# Side chains at the interface of a Ribonuclease Z minibinder

The target was bacterial Ribonuclease Z, possibly a single domain of it: MKIKNKDNYVILADEYDDINDFVSFLEYQIPVKFKGQNVVLNLLDYKALTLDQLIMFMKVNTKHRATKQSFVIVTNTVNPDEIPVELVVVPTLQEGEDVVEMEEIERDLGF

The starting design was a helical minibinder of 84 residues: GQGETEALARTVERLILEQAPAVFNAIEGIENLDPDDVEYAAFRQLRKRLPEEIMEALEWEFENYPAFLEFWESFIRGLYEAAQ

The two are predicted to dock like this:
């Protein structure tokens, strides 16, 4: 798994092009190794990601966001109108980083 | 409780260790991987070889039994060092 550490968040990406293995790996890695960190999940290497594949990340998303941390998914292959509201999805890494920063400000202010 | 958590952890640990030679031999280019890459590759191999119930227990042990993390790190380090 590719890991890029930033000041306020971590960027995670797959290396093996097997989404089932990646989802399963994140389900234990995130609550154990990335506890208390904001996560940007970079799925841009999945050039044909479908809505059904995106939804596979729902369990890890919900669990991580329940700890009051950001979980922002970066992909541009799924129609935004079809994405469940529980998932925060943006089409570029820059937008993903911006969303994390905005959510941190909102949490700090108590919104 | 605590005794059940420890017994489950020892079972999962034993099953992982039994797979260690097969996992090591299945990871192509393992000598070129850093420890984090060895961990992901090993996880993928264990997921192919162990029953789903054991993999679910592994996830539970990570969250609920701190000594399991020490075992896991030692297992991954052992694979990495064996490849050098």
């Amino acid at each position: 798994m590719k890991i890029k550490n930033k000041d306020n968040y971590v960027i995670l990406a797959d290396e093996y092009d097997d989404i089932n293995d990646f989802v399963s790996f994140l389900e234990y890695q995130i609550p154990v190794k990335f506890k208390g960190q904001n996560v940007v999940l970079n799925l841009l290497d999945y050039k044909a990601l479908t809505l059904d594949q995106l939804i596979m990340f729902m369990k890890v998303n919900t669990k991580h966001r329940a700890t009051k941390q950001s979980f922002v998914i970066v992909t541009n292959t799924v129609n935004p109108d079809e994405i469940p509201v529980e998932l925060v999805v943006v089409p570029t890494l820059q937008e993903g980083e911006d969303v994390v920063e905005m959510e941190e400000i909102e949490r700090d202010l108590g919104f | 409780g605590q005794g059940e958590t420890e017994a489950l952890a020892r079972t999962v640990e034993r099953l992982i260790l039994e797979q260690a030679p097969a996992v090591f031999n299945a990871i192509e280019g393992i000598e070129n991987l850093d420890p984090d890459d060895v961990e992901y590759a090993a996880f993928r191999q264990l997921r192919k070889r162990l029953p789903e119930e054991i993999m679910e227990a592994l996830e539970w042990e990570f969250e609920n039994y701190p000594a399991f993390l020490e075992f896991w790190e030692s297992f991954i380090r052992g694979l990495y060092e064996a490849a050098q």

The site centered on a target helix bearing the aromatic Phe25 and Tyr28, with acidic Asp21 and Glu27 nearby and Lys33 at one end. An adjoining loop supplied Asp14, Glu15 and Tyr16. The binder faced this surface mainly with its second and third helices.

Nothing was tested at the bench, so all structures and binding effects here are computed predictions. Each trial mutated the best design so far and was compared with it.

## Helix 2 and its neighbors

Trial 1 made E39M+Y40I. The binder's Glu39 had rested on target Phe25, hydrogen-bonded to Tyr28 and Gln29, and formed a salt bridge with Lys33. Its Tyr40 had nestled among target Met1, Tyr16, Phe22 and Phe25, with a hydrogen bond to Asp14. The pair was predicted to impair binding severely, and no reliable bound structure emerged. Both replacements were nonpolar, so lost polar bonds were a plausible cause, though neither mutation could be blamed alone.

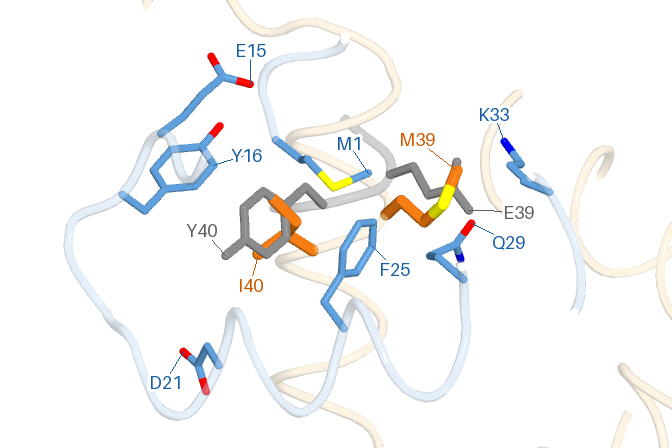
E39M+Y40I is shown with old side chains in gray, new ones in orange, and target residues, including Tyr16, Phe25 and Lys33, in blue. In every panel, a dashed line is a polar contact in that particular model; the text follows the consensus of the predictions, so the two can differ.

Trial 2, E39R, changed only the binder glutamate that paired with target Lys33. A large drop in affinity was expected. The variant could not be placed with confidence, perhaps because arginine turned an attraction to that lysine into a repulsion.

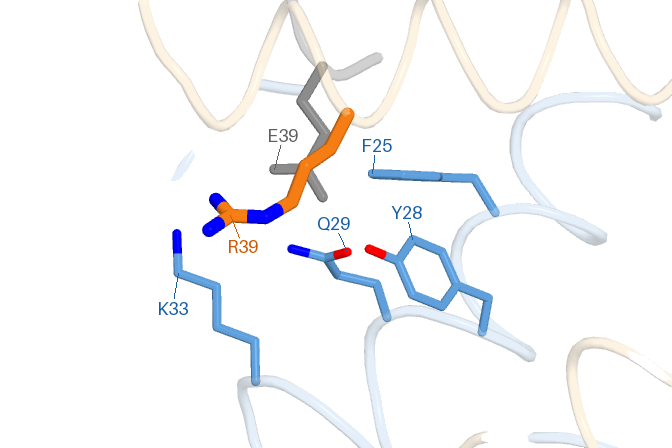
E39R appears beside target Phe25, Tyr28, Gln29 and Lys33.

In trial 3, Y40V+A41I replaced the binder tyrosine bonded to target Asp14 and the adjacent Ala41, which only grazed target Tyr16. This was expected to reduce affinity greatly, and the binding geometry became uncertain. A short, branched valine probably could not fill the ring's space, although the added bulk at position 41 may also have mattered.

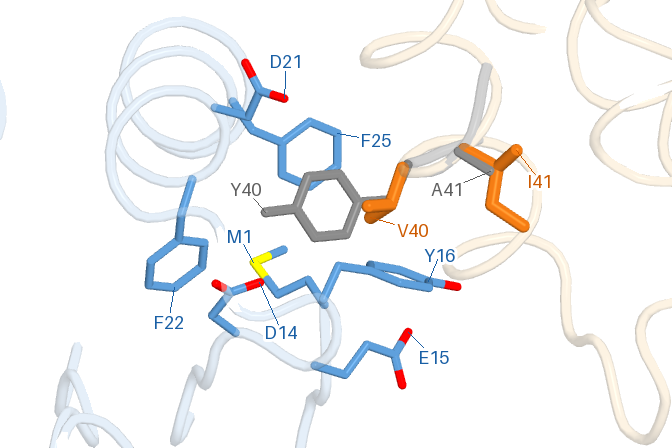
Y40V+A41I is drawn among target residues including Asp14, Tyr16, Phe22 and Phe25.

Trial 4 introduced R44L. The binder's Arg44 had lain against target Tyr16 and Asp21, forming a salt bridge with the latter. Predicted binding was heavily impaired, with no dependable model of the complex. Leucine offers hydrocarbon surface but no charge, which suggested that packing alone was insufficient here.

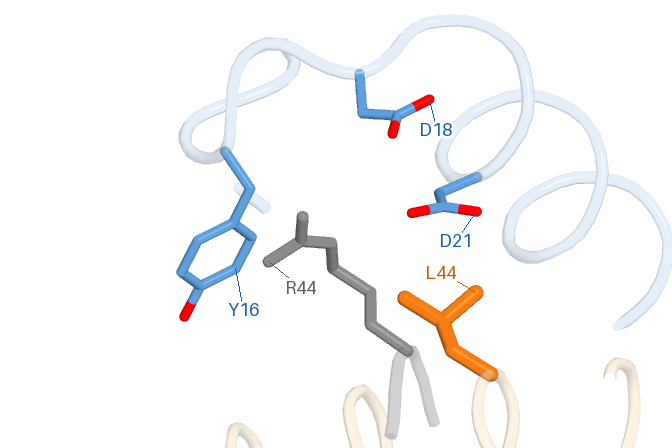
R44L is shown near target Tyr16, Asp18 and Asp21.

Trial 5 tried R44K, putting a different positive side chain opposite target Asp21. It was predicted to impair binding severely and gave no trustworthy placement. Since both leucine and lysine fared poorly, the position probably depended on arginine's reach and its flat guanidinium group, which can pack against a ring while donating hydrogen bonds to a carboxylate.

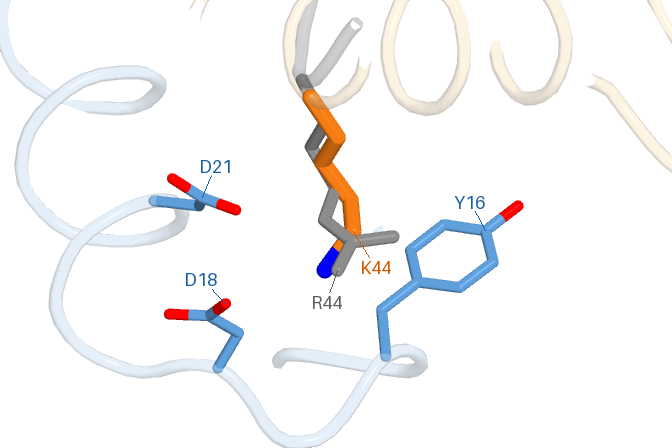
R44K is shown near target Tyr16, Asp18 and Asp21.

Trial 6 combined A41S+F62Y. The binder's Ala41 had brushed target Tyr16, while Phe62, on helix 3, had packed against target Tyr28 and Val32. Affinity was expected to fall steeply. Ser41 still brushed Tyr16, but Tyr62 touched only Tyr28, and binder Glu39 lost its bonds to target Tyr28, Gln29 and Lys33. Binder Asp34 also came near the like-charged target Glu15. These changes may have outweighed new hydrogen bonds from binder Asp37 and Tyr40 to the target backbone, but which mutation caused them was unclear.

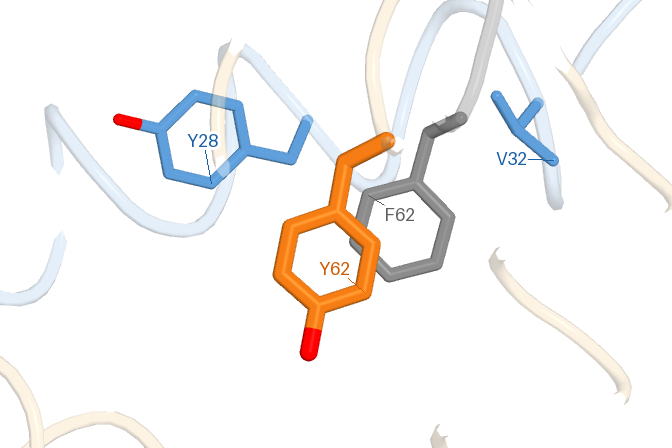
The F62Y mutation appears with target Tyr28 and Val32.

Trial 7, E39T+Y40K, replaced the binder residues that reached target Lys33 and Asp14, respectively. The prediction was for greatly impaired binding, without a credible bound arrangement. Lysine might in principle pair with Asp14, but it lacks a ring's broad packing face, and threonine was probably too short to replace glutamate's bonds.

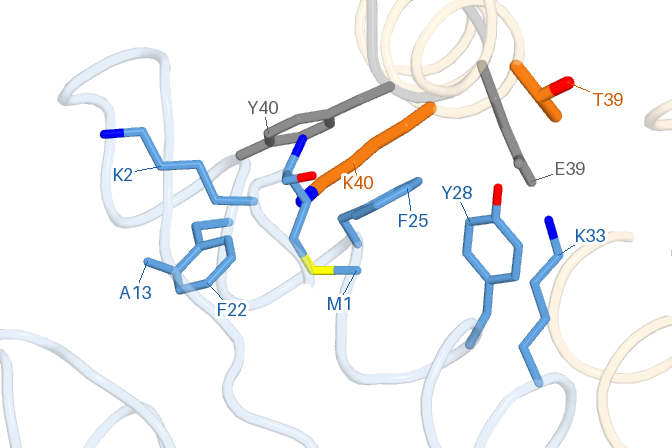
E39T+Y40K is overlaid on the earlier design's pose, near target Phe22, Phe25, Tyr28 and Lys33.

Trial 8 made R44Y+R47A. Both binder arginines had formed salt bridges with target Asp21, and Arg47 had also touched and hydrogen-bonded to target Ser24. The combination was expected to reduce affinity sharply. No reliable complex was obtained, plausibly because Asp21 had lost both positive partners.

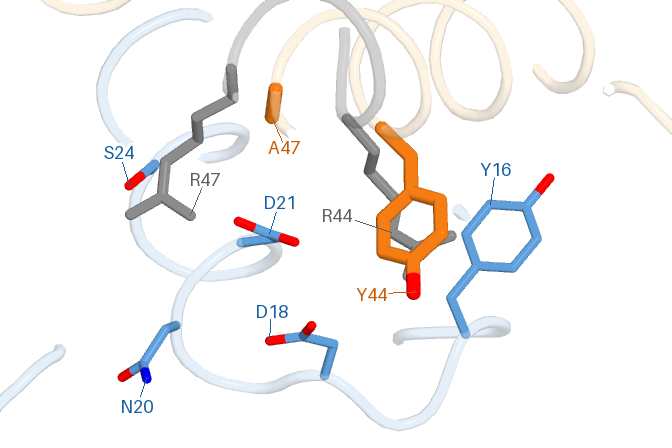
R44Y+R47A is drawn with target residues including Tyr16, Asp21 and Ser24.

In trial 9, R47S altered just the binder arginine spanning target Asp21 and Ser24. It was predicted to impair binding. Ser47 made only glancing contact with Asp21, so the lost salt bridge and hydrogen bond were the likely cost. The penalty was smaller than for either single mutation of Arg44.

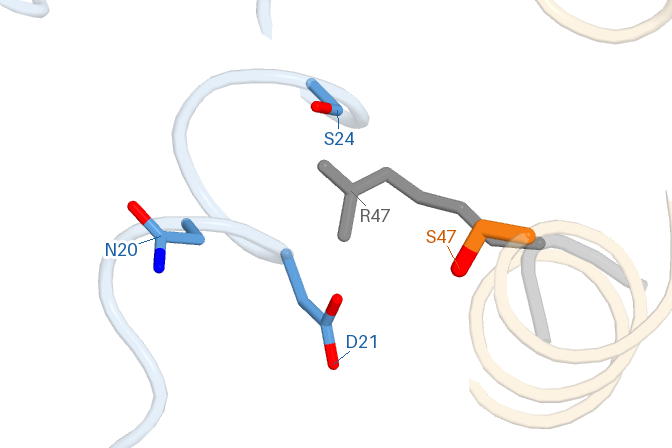
R47S appears beside target Asn20, Asp21 and Ser24.

Trial 10 applied Y40Q+A41M to the binder tyrosine in the target's aromatic cluster and the alanine at its edge. Reduced affinity was expected. Gln40 kept a hydrogen bond to target Asp14, added one to the Met1 backbone, and packed against Tyr16 and Phe25, but not Phe22. Binder Met41 and Asp37 engaged target Tyr16, while Arg44 left that ring and gained a salt bridge to target Asp18. Glutamine seemed a partial stand-in for tyrosine, possibly helped by methionine. The starting sequence remained the best design so far.

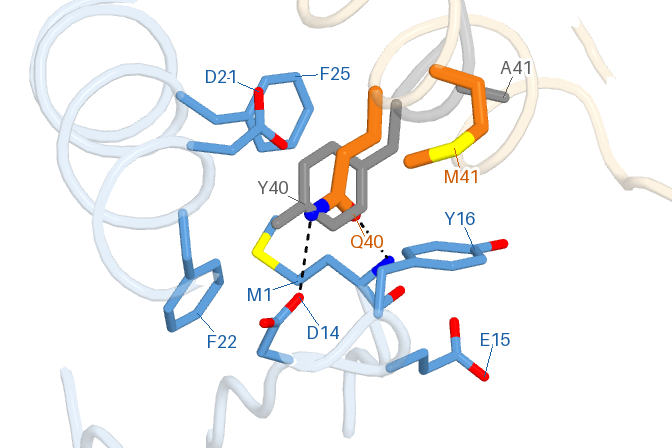
Y40Q+A41M is shown among target residues including Met1, Asp14, Tyr16 and Phe25.

## Helix 3 opposite target Glu27 and Tyr28

Trial 11 introduced E59K where the binder's Glu59 had sat close to target Glu27, another negative residue. The mutation was expected to enhance affinity greatly. Lys59 formed a salt bridge with Glu27, hydrogen-bonded to target Ser24 and lay against target Tyr28. Turning repulsion into attraction probably explained much of the gain, even though binder Glu56 now approached Glu27. E59K was carried forward.

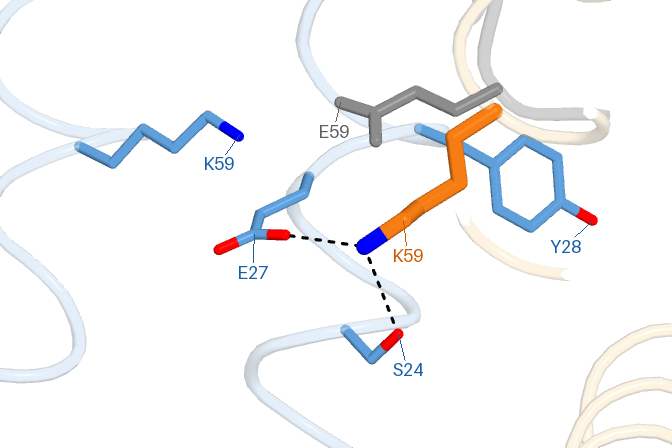
The binder's E59K is drawn with target Ser24, Glu27, Tyr28 and the target's own Lys59.

Trial 12 added W60R+F62L. The binder's Trp60 had made no lasting contact with the target, and Phe62 in this design leaned on target Tyr28 alone. The pair was predicted to improve binding. Arg60 likewise found no steady partner and Leu62 still leaned on Tyr28, so the contacts did not explain the gain. Both mutations joined E59K in the best design so far, with neither earning separate credit.

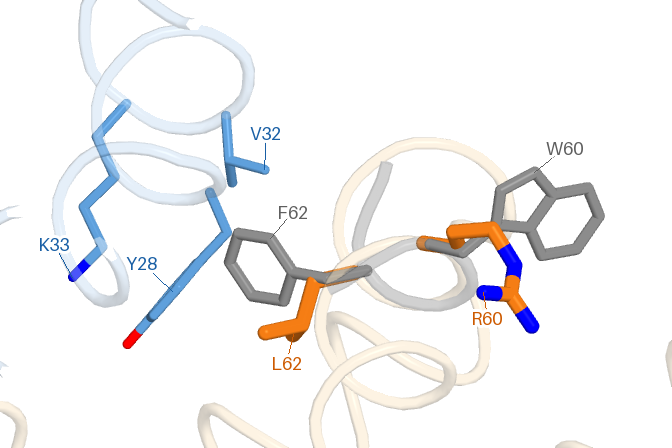
W60R+F62L appears with target Tyr28, Val32 and Lys33.

## The middle of helix 2 opposite target Ser24

Trial 13, R47Y, replaced the binder arginine that packed against target Asp21 and Ser24 and paired with the aspartate's charge. A large reduction in affinity was predicted, and the binder's placement became unreliable. Like serine, tyrosine could not preserve the salt bridge, and its rigid ring may also have fitted poorly.

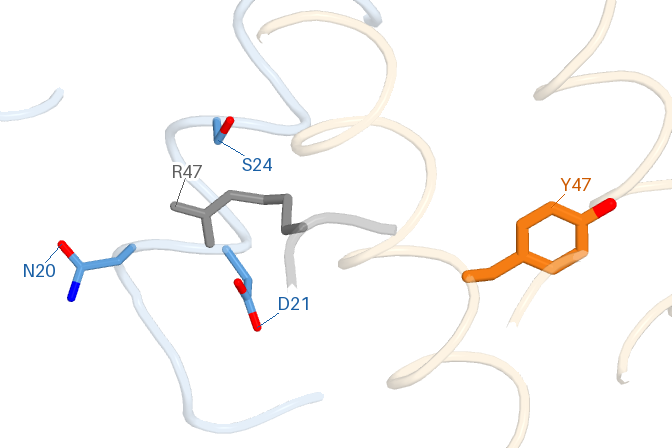
R47Y is superimposed on the earlier design's pose beside target Asn20, Asp21 and Ser24.

Trial 14 made F43H+E63I. The binder's Phe43 had pressed against target Ser24, Phe25 and Tyr28, while its Glu63 had touched target Pro31 and formed a salt bridge with target Lys63. Together the mutations were predicted to impair binding. His43 kept the same packing partners and hydrogen-bonded to Ser24, Tyr28 and the Phe25 backbone, and Ile63 settled against target Tyr28 and Val32. Despite some added contacts along helix 2, binder Glu39 lost its hydrogen bond to Tyr28, Leu62 left that ring, and Leu69 left Val32. Those losses, the missing salt bridge or the cost of burying a polar histidine could each have contributed.

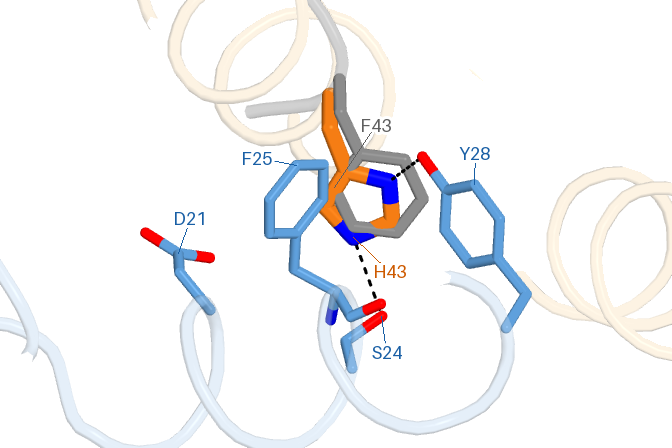
The F43H mutation is shown with target Asp21, Ser24, Phe25 and Tyr28.

In trial 15, D36N+F43M changed the binder's Asp36, which skimmed target Lys33, and the Phe43 ring lying across the target helix. Binding was predicted to be greatly impaired. Asn36 had no stable contact, and Met43 kept target Tyr28 but lost Ser24 and Phe25. New bonds from binder Tyr40 to the target Phe22 backbone and from Arg44 to target Asp18 apparently did not compensate. A flexible methionine probably covered this surface less well than a ring, though D36N may have shared the blame.

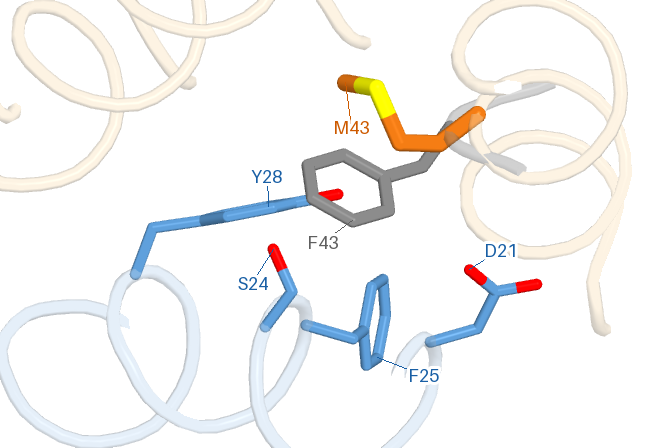
The F43M mutation is shown with target Asp21, Ser24, Phe25 and Tyr28.

## The start of helix 2

Trial 16 made Y40S alone, replacing the binder ring that met target Met1, Tyr16, Phe22 and Phe25 and bonded to Asp14. This was expected to reduce affinity drastically, and no convincing complex resulted. Serine retained a hydroxyl group, but presumably could neither carry it as far as Asp14 nor fill the space between the aromatic residues.

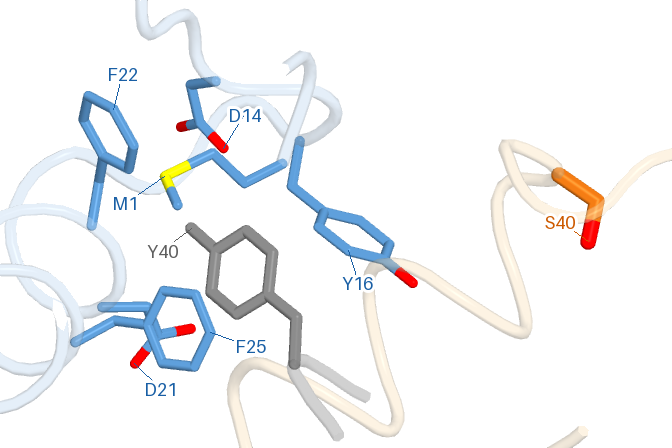
Y40S is laid over the earlier design's pose, with target residues including Asp14, Tyr16, Phe22 and Phe25.

Trial 17 combined D37Q+G78A. The binder's Asp37 had sat near the like-charged target Glu15, and Gly78 on helix 4 had no regular target contact. Predicted affinity was essentially unchanged. Gln37 hydrogen-bonded to Glu15, binder Tyr40 gained packing against that residue, and Glu39 regained contact with target Phe25, while Ala78 remained unengaged. The contacts did not explain why easing a repulsion brought no net benefit, and the pair was not kept.

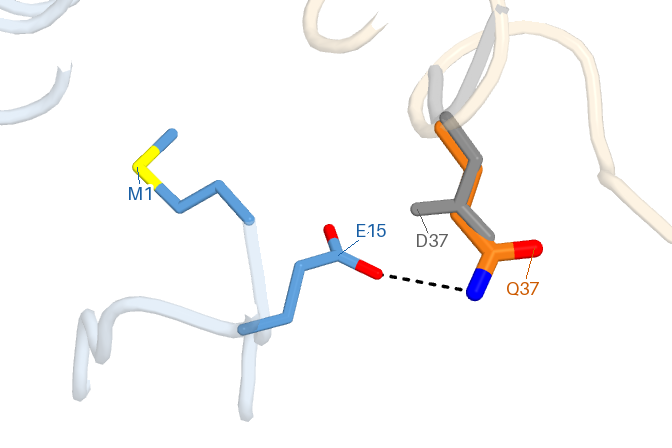
The D37Q mutation appears beside target Met1 and Glu15.

Trial 18, E39A+Y40T, replaced the binder glutamate bonded to target Tyr28, Gln29 and Lys33, and the tyrosine bonded to Asp14. Severely impaired binding was predicted, with the bound orientation left in doubt. The smaller side chains probably gave up both polar bonds and packing.

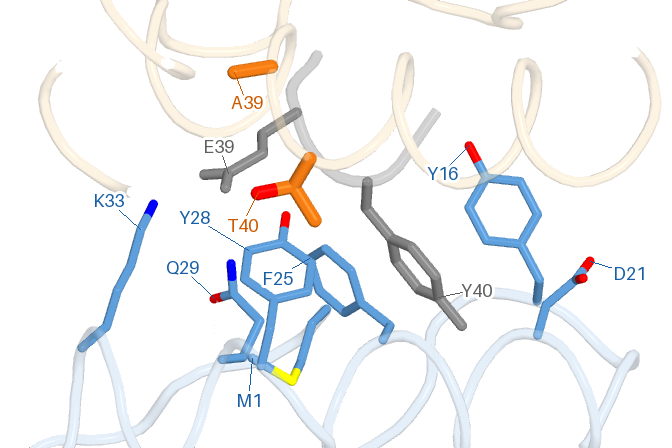
E39A+Y40T is placed on the earlier design's pose near target Tyr16, Phe25, Tyr28, Gln29 and Lys33.

Trial 19 introduced E39W at the binder position linking target Tyr28, Gln29 and Lys33. It was expected to reduce affinity greatly. Trp39 packed against target Phe25, Tyr28 and Lys33 and hydrogen-bonded to Tyr28, but the salt bridge and the bond to Gln29 were gone. Extra surface seemed a poor substitute for a well-placed negative charge.

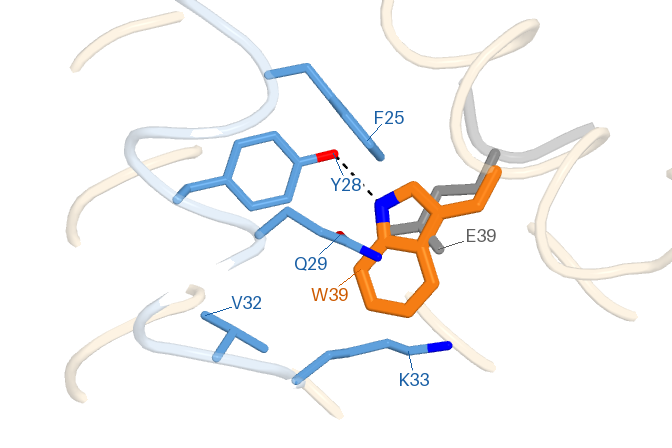
E39W is drawn with target Phe25, Tyr28, Gln29, Val32 and Lys33.

## The whole interface

The best design overall carried E59K+W60R+F62L: GQGETEALARTVERLILEQAPAVFNAIEGIENLDPDDVEYAAFRQLRKRLPEEIMEALKRELENYPAFLEFWESFIRGLYEAAQ

Its interface was modelled with confidence, and its mutations together were predicted to improve binding greatly over the start.

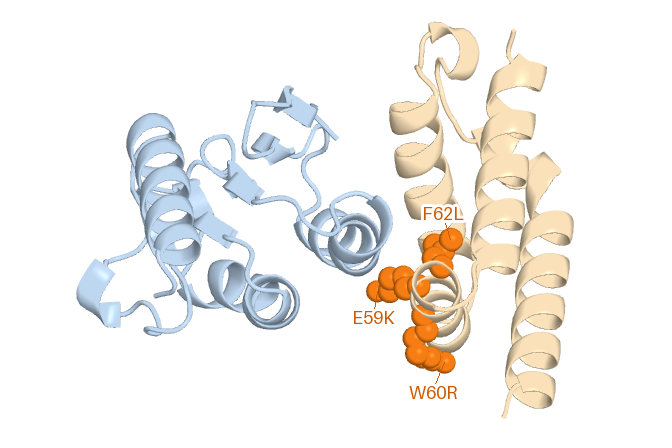
The whole complex shows the target in pale blue and the binder in pale orange, with the E59K, W60R and F62L side chains as orange spheres.

The predictions favored a binder whose helix 2 set aromatic residues between charged ones. Tyr40 filled the space by target Tyr16, Phe22 and Phe25 while reaching Asp14. Phe43 covered target Ser24, Phe25 and Tyr28, although it was never mutated alone. On either side, the preferred residues were an acidic Glu39 for target Lys33 and arginines at 44 and 47 for target Asp21, with even lysine falling short at 44.

On helix 3, the predictions favored lysine at binder position 59, opposite target Glu27, and supported Arg60 and Leu62 as a pair. They argued against placing an acid at 59, shrinking Tyr40, or trading the salt bridges of helix 2 for neutral side chains, however much packing those offered.